# Mutations in an antibody Fv modelled against single-stranded DNA-binding protein

Target, single-stranded DNA-binding protein (residues written without a prefix): MNYAIFTVKVIKNSGQSFFADGTALTELTVQLPQIRKNTAKTILQLSIWGKLSYDVAKYYQPDDYVIIEGYVSIRDLNMDRVVNLIDKQVEISVFKLYPLLLKS

Starting Fv (heavy chain H: and light chain L:, each numbered sequentially): VH: EVQLVESGGGLVQPGGSLRLSCAASEITSGISLMRWVRQAPGKGLEWVSDILSNGNKSYADSVKGRFSISRDNSKNTMYLQMSDLRAEDTAVYYCARLPTRDSPDPFVWGQGTTVTVSS VL: DIQMTQSPASLSASVGDRVTISCQASQDVYNALNWYQHKPGRAPKLLIFDASSSFTGVPSRFSGSGSGTHFTLTISSLQPEDIATYYCLQRFTTPLTFGGGTKVEIK

The two are predicted to dock like this:
Amino acid sequence: MNYAIFTVKVIKNSGQSFFADGTALTELTVQLPQIRKNTAKTILQLSIWGKLSYDVAKYYQPDDYVIIEGYVSIRDLNMDRVVNLIDKQVEISVFKLYPLLLKS
Amino acid sequence: EVQLVESGGGLVQPGGSLRLSCAASEITSGISLMRWVRQAPGKGLEWVSDILSNGNKSYADSVKGRFSISRDNSKNTMYLQMSDLRAEDTAVYYCARLPTRDSPDPFVWGQGTTVTVSS
Amino acid sequence: DIQMTQSPASLSASVGDRVTISCQASQDVYNALNWYQHKPGRAPKLLIFDASSSFTGVPSRFSGSGSGTHFTLTISSLQPEDIATYYCLQRFTTPLTFGGGTKVEIK
């Protein structure tokens, strides 16, 4: 089973992009809560697609806190062709998102 | 040019299993959607399953619990593991790769692979 | 699940005729409606997405219209190469569902 639930702070809402057939994709940049002193900030990329992506693109702003449910995946990034280095990006494919604390 | 090639079709008895493959010739992209669509003899098109490059997946009700979609992004290949096959699964199976609209990669289809479920 | 009903199931027209195919959704799909062309032995081909937007390379004689629950595909001047079965597809929600298809033939 691949399933995760997080409380996260929205850092950036990149808005909608689209697949070639019109299917919508919304991406958020989010931060995990930082509980301990001297812990580096953990930034995650969220992918929301389908009908949920429409709502997410419109209604969530930086500094909102949300609870997400999703699947975790790792995507290889081809960052440097000369040295054959592969950087990795942790992505969460969100299937549910709940408001926790919205900026007013 | 980018090509998708399906393989793994064939004749199988009811209750049997097959694994279909859909290999892209050389596309590498960050985000894409891959799709299976089938057509039974004399019938219309039916959506079977989607998988996003991050592993998020969905299935038609008719195949849930029996079919499992997966992808290996390092090989540009998508798989459809079919189990507990039934006569109504007899069809031509098409794969497709959908890039994002901003991508230079094209929206492409394979030519199809035939699955026949018969005793 | 969203049911997609196409009409007519088949039609026959002359080269140069205007052809109209309709598609009805059982619930609101907004503009998340695509049209596909399918010829025997070939992969499906996307013609129209978002109800009315033409996909790259599609001849201008193909156009789509509608929103919500009622949609149409129009071929303004039927050509011999347009012999095919045409399908609508809703992509508003999973499971994605095709219409039953409209077979277009030339007299």

Structures and binding changes are computed rather than measured, and each outcome reflects how a structure prediction model rates the variant's interface.

## Step 1: H:S32->G

H:S32->G in CDR-H1 decreases predicted affinity relative to the starting design. The serine only grazes F19, and the variant cannot be placed reliably on the target. So small a contact hardly explains the loss, though glycine may loosen the loop. H:S32 stays.

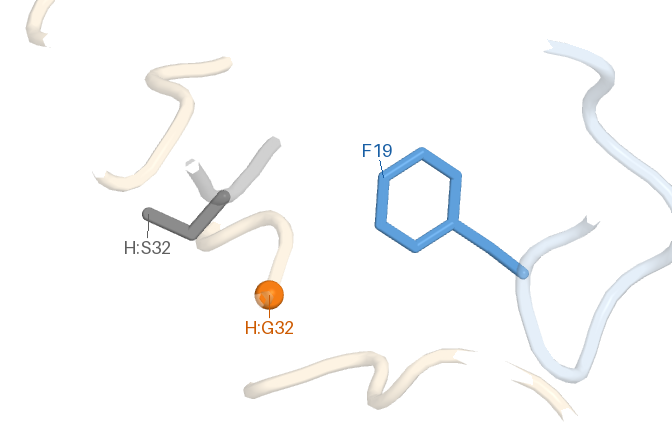
H:S32->G beside F19, with the old side chain gray, the new one orange and target residues blue. These views use one predicted model apiece and draw its polar contacts as dashes; a bond that most other predictions lack is treated as absent in the text.

## Step 2: H:N56->Y and H:L98->K

Together, H:N56->Y and H:L98->K underperform in silico. In CDR-H2, H:N56 lies against W49 and hydrogen-bonds to S93, while H:L98 in CDR-H3 rests on D21. The variant's pose is uncertain. Tyrosine may be too bulky, or lysine may crowd the positive H:R35 already paired with D21. Neither is kept.

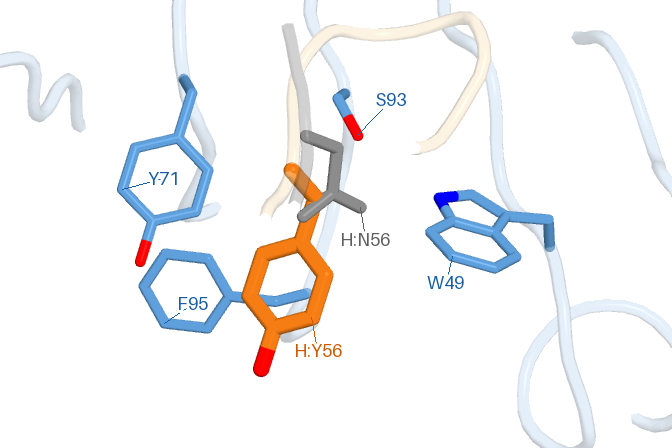
H:N56->Y near W49, Y71, S93 and F95, with the variant overlaid on the earlier pose.

## Step 3: H:S32->D, H:N56->S and H:F107->I

H:S32->D, H:N56->S and H:F107->I give a predicted gain. H:D32 still only brushes F19. The shorter H:S56 hydrogen-bonds to S47 and W49 as well as S93, and H:I107 in CDR-H3 touches D21 in addition to A20.

Nearby, H:D50 meets W49, and H:L52 takes over L25 from H:I31. Smaller side chains may let the loops settle closer, but no single mutation can be credited. All three carry forward.

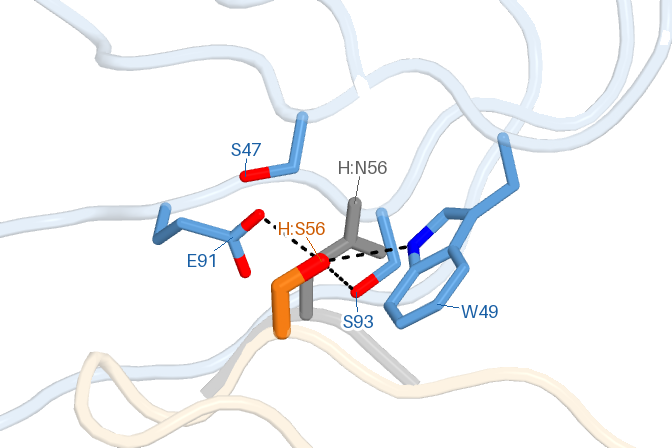
H:N56->S among S47, W49, E91 and S93, with the old binder overlaid on the new pose.

## Step 4: L:R91->Y

L:R91->Y is inferior by the score to the best design so far. This CDR-L3 arginine hydrogen-bonds to the backbone of D21 and G22, and with tyrosine no dependable pose emerges. A rigid ring probably cannot replace the arginine's long reach and multiple donors, so L:R91 remains.

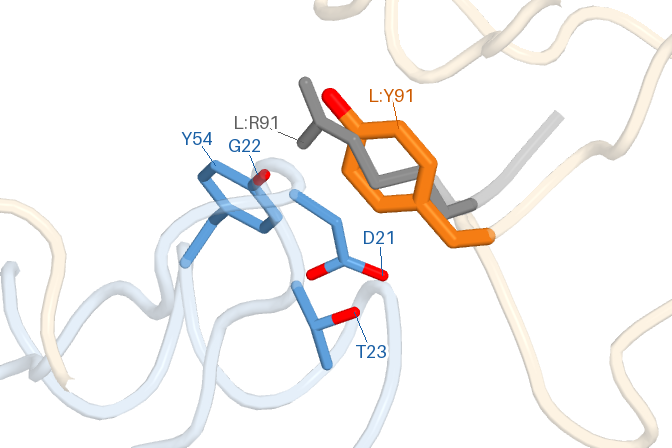
L:R91->Y near D21, G22, T23 and Y54.

## Step 5: H:L52->H and L:N34->Y

Predicted affinity decreases sharply with H:L52->H and L:N34->Y. H:L52 in CDR-H2 covers the hydrophobic F19, L25 and W49, and L:N34 in CDR-L1 hydrogen-bonds to the D21 backbone. The new pose is unresolved. Histidine may be too polar for that patch, or tyrosine too large beside D21. Both are dropped.

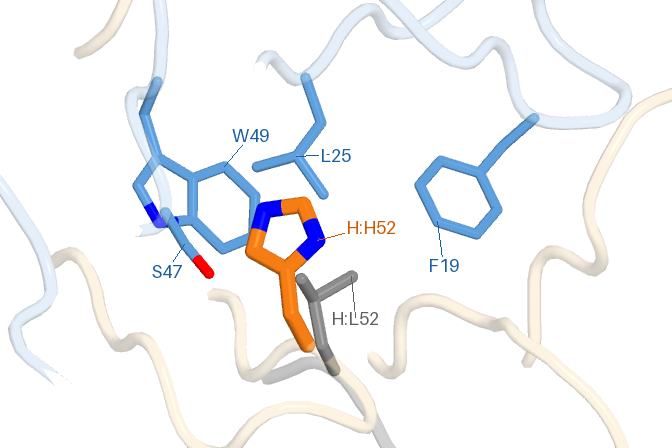
H:L52->H near F19, L25, S47 and W49, with the variant overlaid on the earlier pose.

## Step 6: H:N54->Y and H:R101->F

H:N54->Y and H:R101->F leave predicted affinity about level. H:Y54 in CDR-H2 keeps the backbone hydrogen bond to R75 and adds packing and a hydrogen bond with E27. H:F101 in CDR-H3 preserves the arginine's packing and main-chain pairing with F18, which plausibly explains its tolerance. The pair is not adopted.

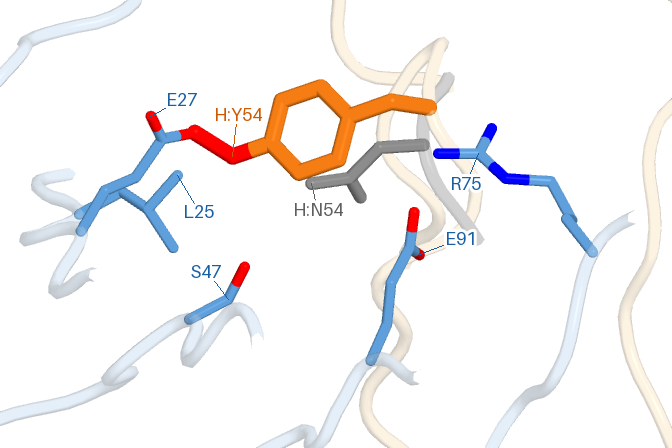
H:N54->Y among L25, E27, S47, R75 and E91.

## Step 7: H:D50->I and L:F92->S

A large predicted loss follows H:D50->I and L:F92->S. H:D50 in CDR-H2 sits against W49, while L:F92 in CDR-L3 leans on K51 and Y54 and pairs with the K51 backbone. The variant finds no clear position. Losing the ring may cost packing, or branched isoleucine may distort CDR-H2. Neither is retained.

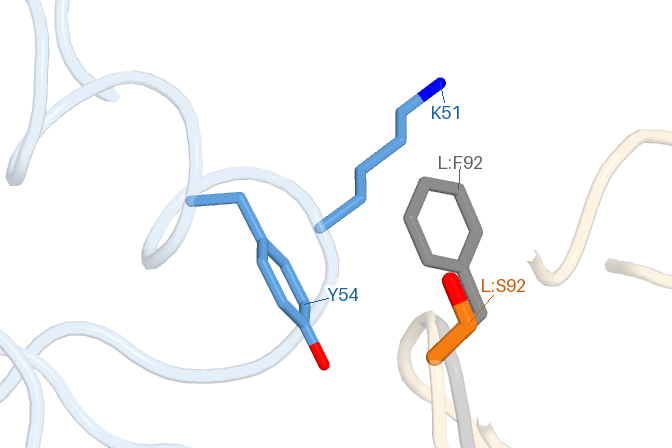
L:F92->S near K51 and Y54, with the variant overlaid on the earlier pose.

## Step 8: L:F49->A and L:F55->M

The pair L:F49->A and L:F55->M is roughly neutral in silico. Before and after, framework position L:49 only skims D21, and L:55 in CDR-L2 only skims A20. These rings appear to contribute little, and the best design so far is unchanged.

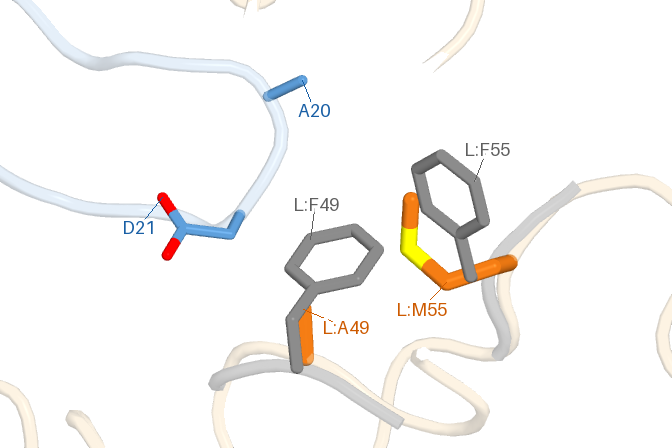
L:F49->A and L:F55->M beside A20 and D21.

## Step 9: H:T100->P

H:T100->P in CDR-H3 is expected to help binding. Threonine rests on F19, whereas proline makes only light contact with F18, F19 and A20, and H:S56 loses its bond to S47. The contacts do not explain the gain. Proline may stiffen the loop between H:P99 and H:R101, which both pair with the target backbone. It is kept.

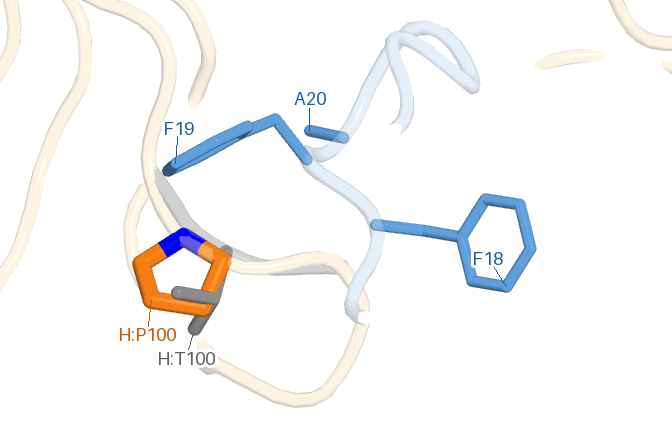
H:T100->P beside F18, F19 and A20.

## Step 10: H:I31->K and L:Y30->D

With H:I31->K and L:Y30->D, predicted affinity increases. In CDR-H1, H:K31 trades packing on F19 for a salt bridge with E27. Position L:30 in CDR-L1 has no persistent contact with either side chain. H:S56 regains S47 but loses its W49 packing and a bond to E91. The new charge pair is a plausible cause, though it is not isolated. Both mutations carry forward.

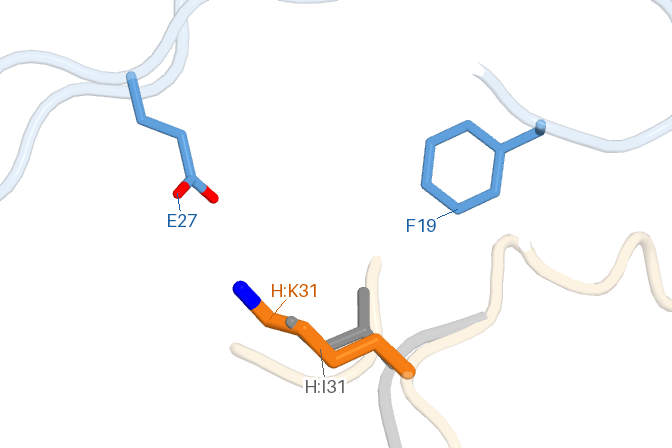
H:I31->K near F19 and E27.

## Step 11: H:N54->S

H:N54->S outperforms the best design so far in silico. The asparagine by now lies against E91, whereas serine hydrogen-bonds to E27 and, through its backbone, to R75. H:S56 switches from S47 to E27, H:K57 forms a salt bridge with E91, and H:L33 reaches T23. Although H:L52 leaves W49 and H:G55 leaves S73, the small residue seems to align CDR-H2 better with the glutamates. It is retained.

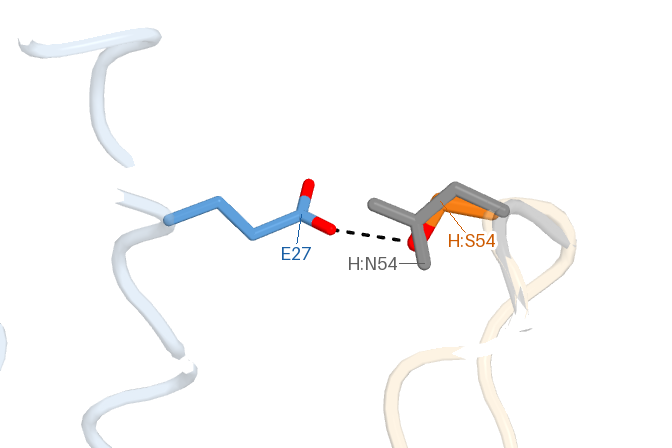
H:N54->S beside E27, with the old binder overlaid on the new pose.

## Step 12: H:S58->W

H:S58->W in CDR-H2 is expected to hurt binding badly. Serine touches W49, and tryptophan extends this to L25 and S47. However, H:L33 loses W49, H:R35 loses its bond to T23, H:S54 releases R75, and H:K57 approaches the like-charged R75. The bulky ring probably displaces its neighbours, so H:S58 stays.

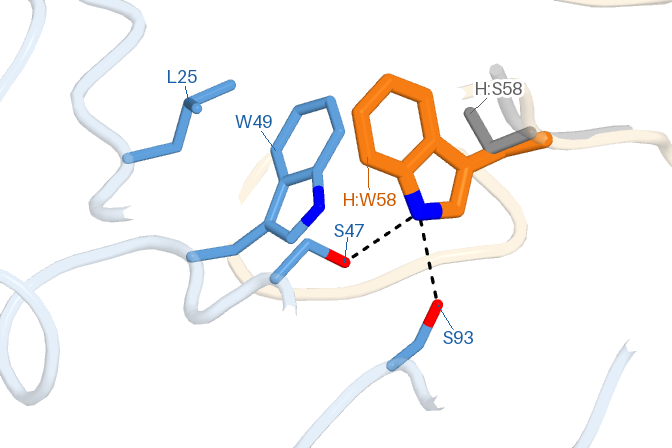
H:S58->W among L25, S47, W49 and S93, with the old binder overlaid on the new pose.

## Step 13: H:P99->S and L:N34->Q

H:P99->S with L:N34->Q is far inferior by the score. H:P99 in CDR-H3 nestles against A20 and pairs with its backbone, while L:N34 holds the D21 backbone. The variant's placement is unreliable. Serine may relax the loop, or the longer glutamine may overshoot its partner. Both are discarded.

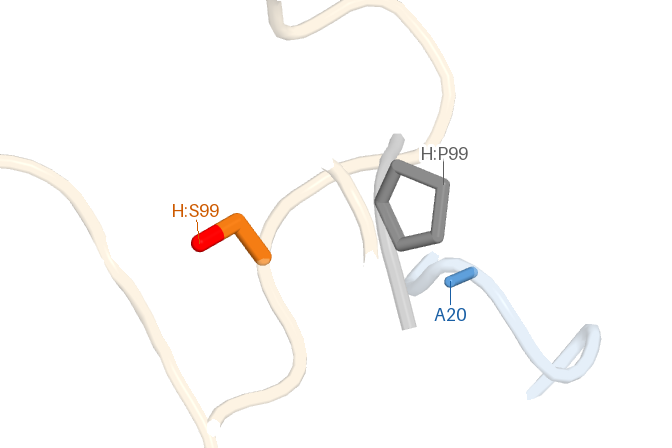
H:P99->S beside A20.

## Step 14: L:F92->Y

L:F92->Y makes no appreciable difference to predicted affinity. Both rings lie along K51 with the same main-chain hydrogen bond, and the added hydroxyl finds no partner. L:F92 stays in the best design so far.

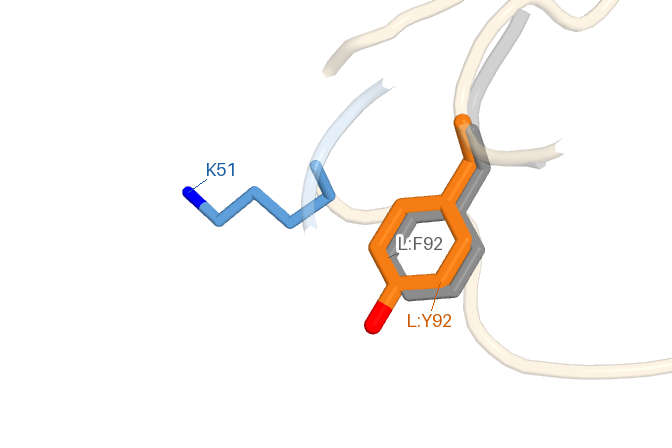
L:F92->Y beside K51.

## Step 15: L:N34->K

L:N34->K brings a steep predicted loss. Lysine forms a salt bridge with D21 and a hydrogen bond to T23, but the D21 backbone loses its bonds from both L:N34 and L:R91. With the tyrosine and glutamine variants, this suggests that the site needs a short donor more than another charge. L:N34 remains.

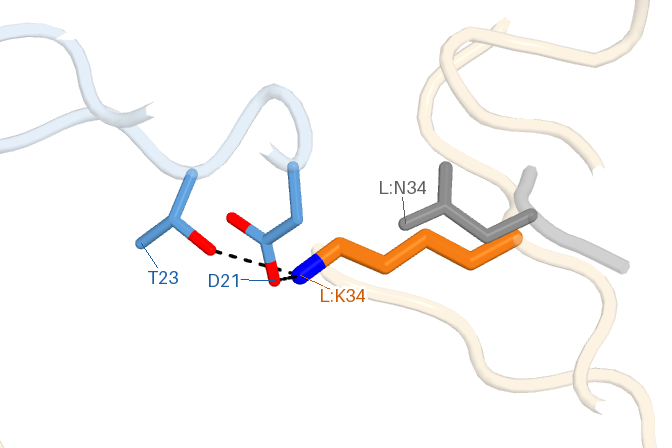
L:N34->K near D21 and T23.

## Step 16: H:L52->F and L:F92->Y

Combining H:L52->F and L:F92->Y increases predicted affinity. H:F52 keeps the leucine's contacts with F19 and L25 and extends to S17 and E27. L:Y92 meets K51 as before, and L:F49 slips off D21. Because L:F92->Y alone is neutral on the same background, the gain probably comes from the larger nonpolar surface of H:F52. Both are kept.

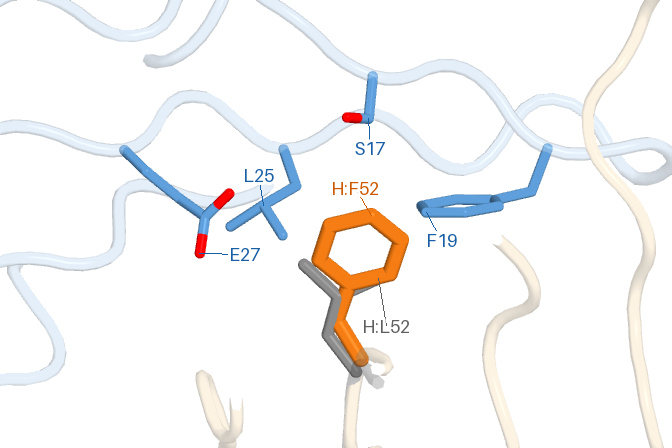
H:L52->F among S17, F19, L25 and E27.

## The final design

The design from step 16 is the best overall, far superior to the start by the score, and its interface is modelled with confidence. It carries H:I31->K, H:S32->D, H:L52->F, H:N54->S, H:N56->S, H:T100->P, H:F107->I, L:Y30->D and L:F92->Y. In this model L:D30 forms a salt bridge with K51, while H:K31 no longer holds E27.

Final sequence: VH: EVQLVESGGGLVQPGGSLRLSCAASEITSGKDLMRWVRQAPGKGLEWVSDIFSSGSKSYADSVKGRFSISRDNSKNTMYLQMSDLRAEDTAVYYCARLPPRDSPDPIVWGQGTTVTVSS VL: DIQMTQSPASLSASVGDRVTISCQASQDVDNALNWYQHKPGRAPKLLIFDASSSFTGVPSRFSGSGSGTHFTLTISSLQPEDIATYYCLQRYTTPLTFGGGTKVEIK

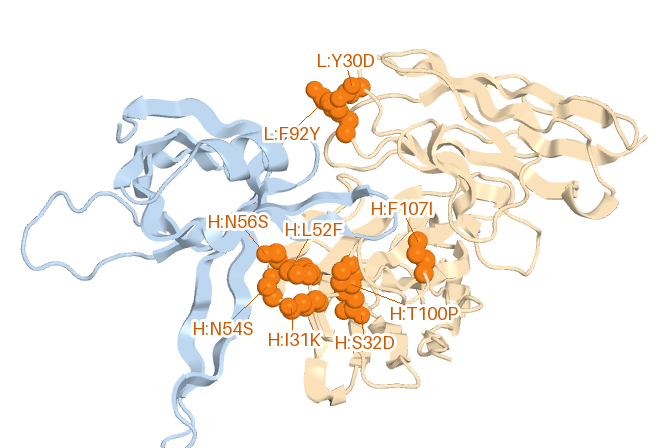
The final complex, with the target pale blue, the binder pale orange and mutated side chains as orange spheres.

## What the target wants from a binder

The predictions favor a close hold on the turn from F18 to G22. H:P99 and H:R101 pair with its backbone, H:R35 meets the charge of D21, and the short amide of L:N34 and the arginine at L:91 supply backbone hydrogen bonds. Proline at H:100 appears to support this arrangement.

The neighbouring strands favor nonpolar cover, with H:F52 over F19 and L25, and H:L33 against F19 and W49. Serines at H:54 and H:56 suit E27, H:K57 complements E91, and either phenylalanine or tyrosine at L:92 suits K51.

The predictions disfavor glycine at H:32, tyrosine at L:91, a longer residue at L:34 and tryptophan at H:58. New contacts, even salt bridges, are expected to hurt when they displace the existing backbone hydrogen bonds.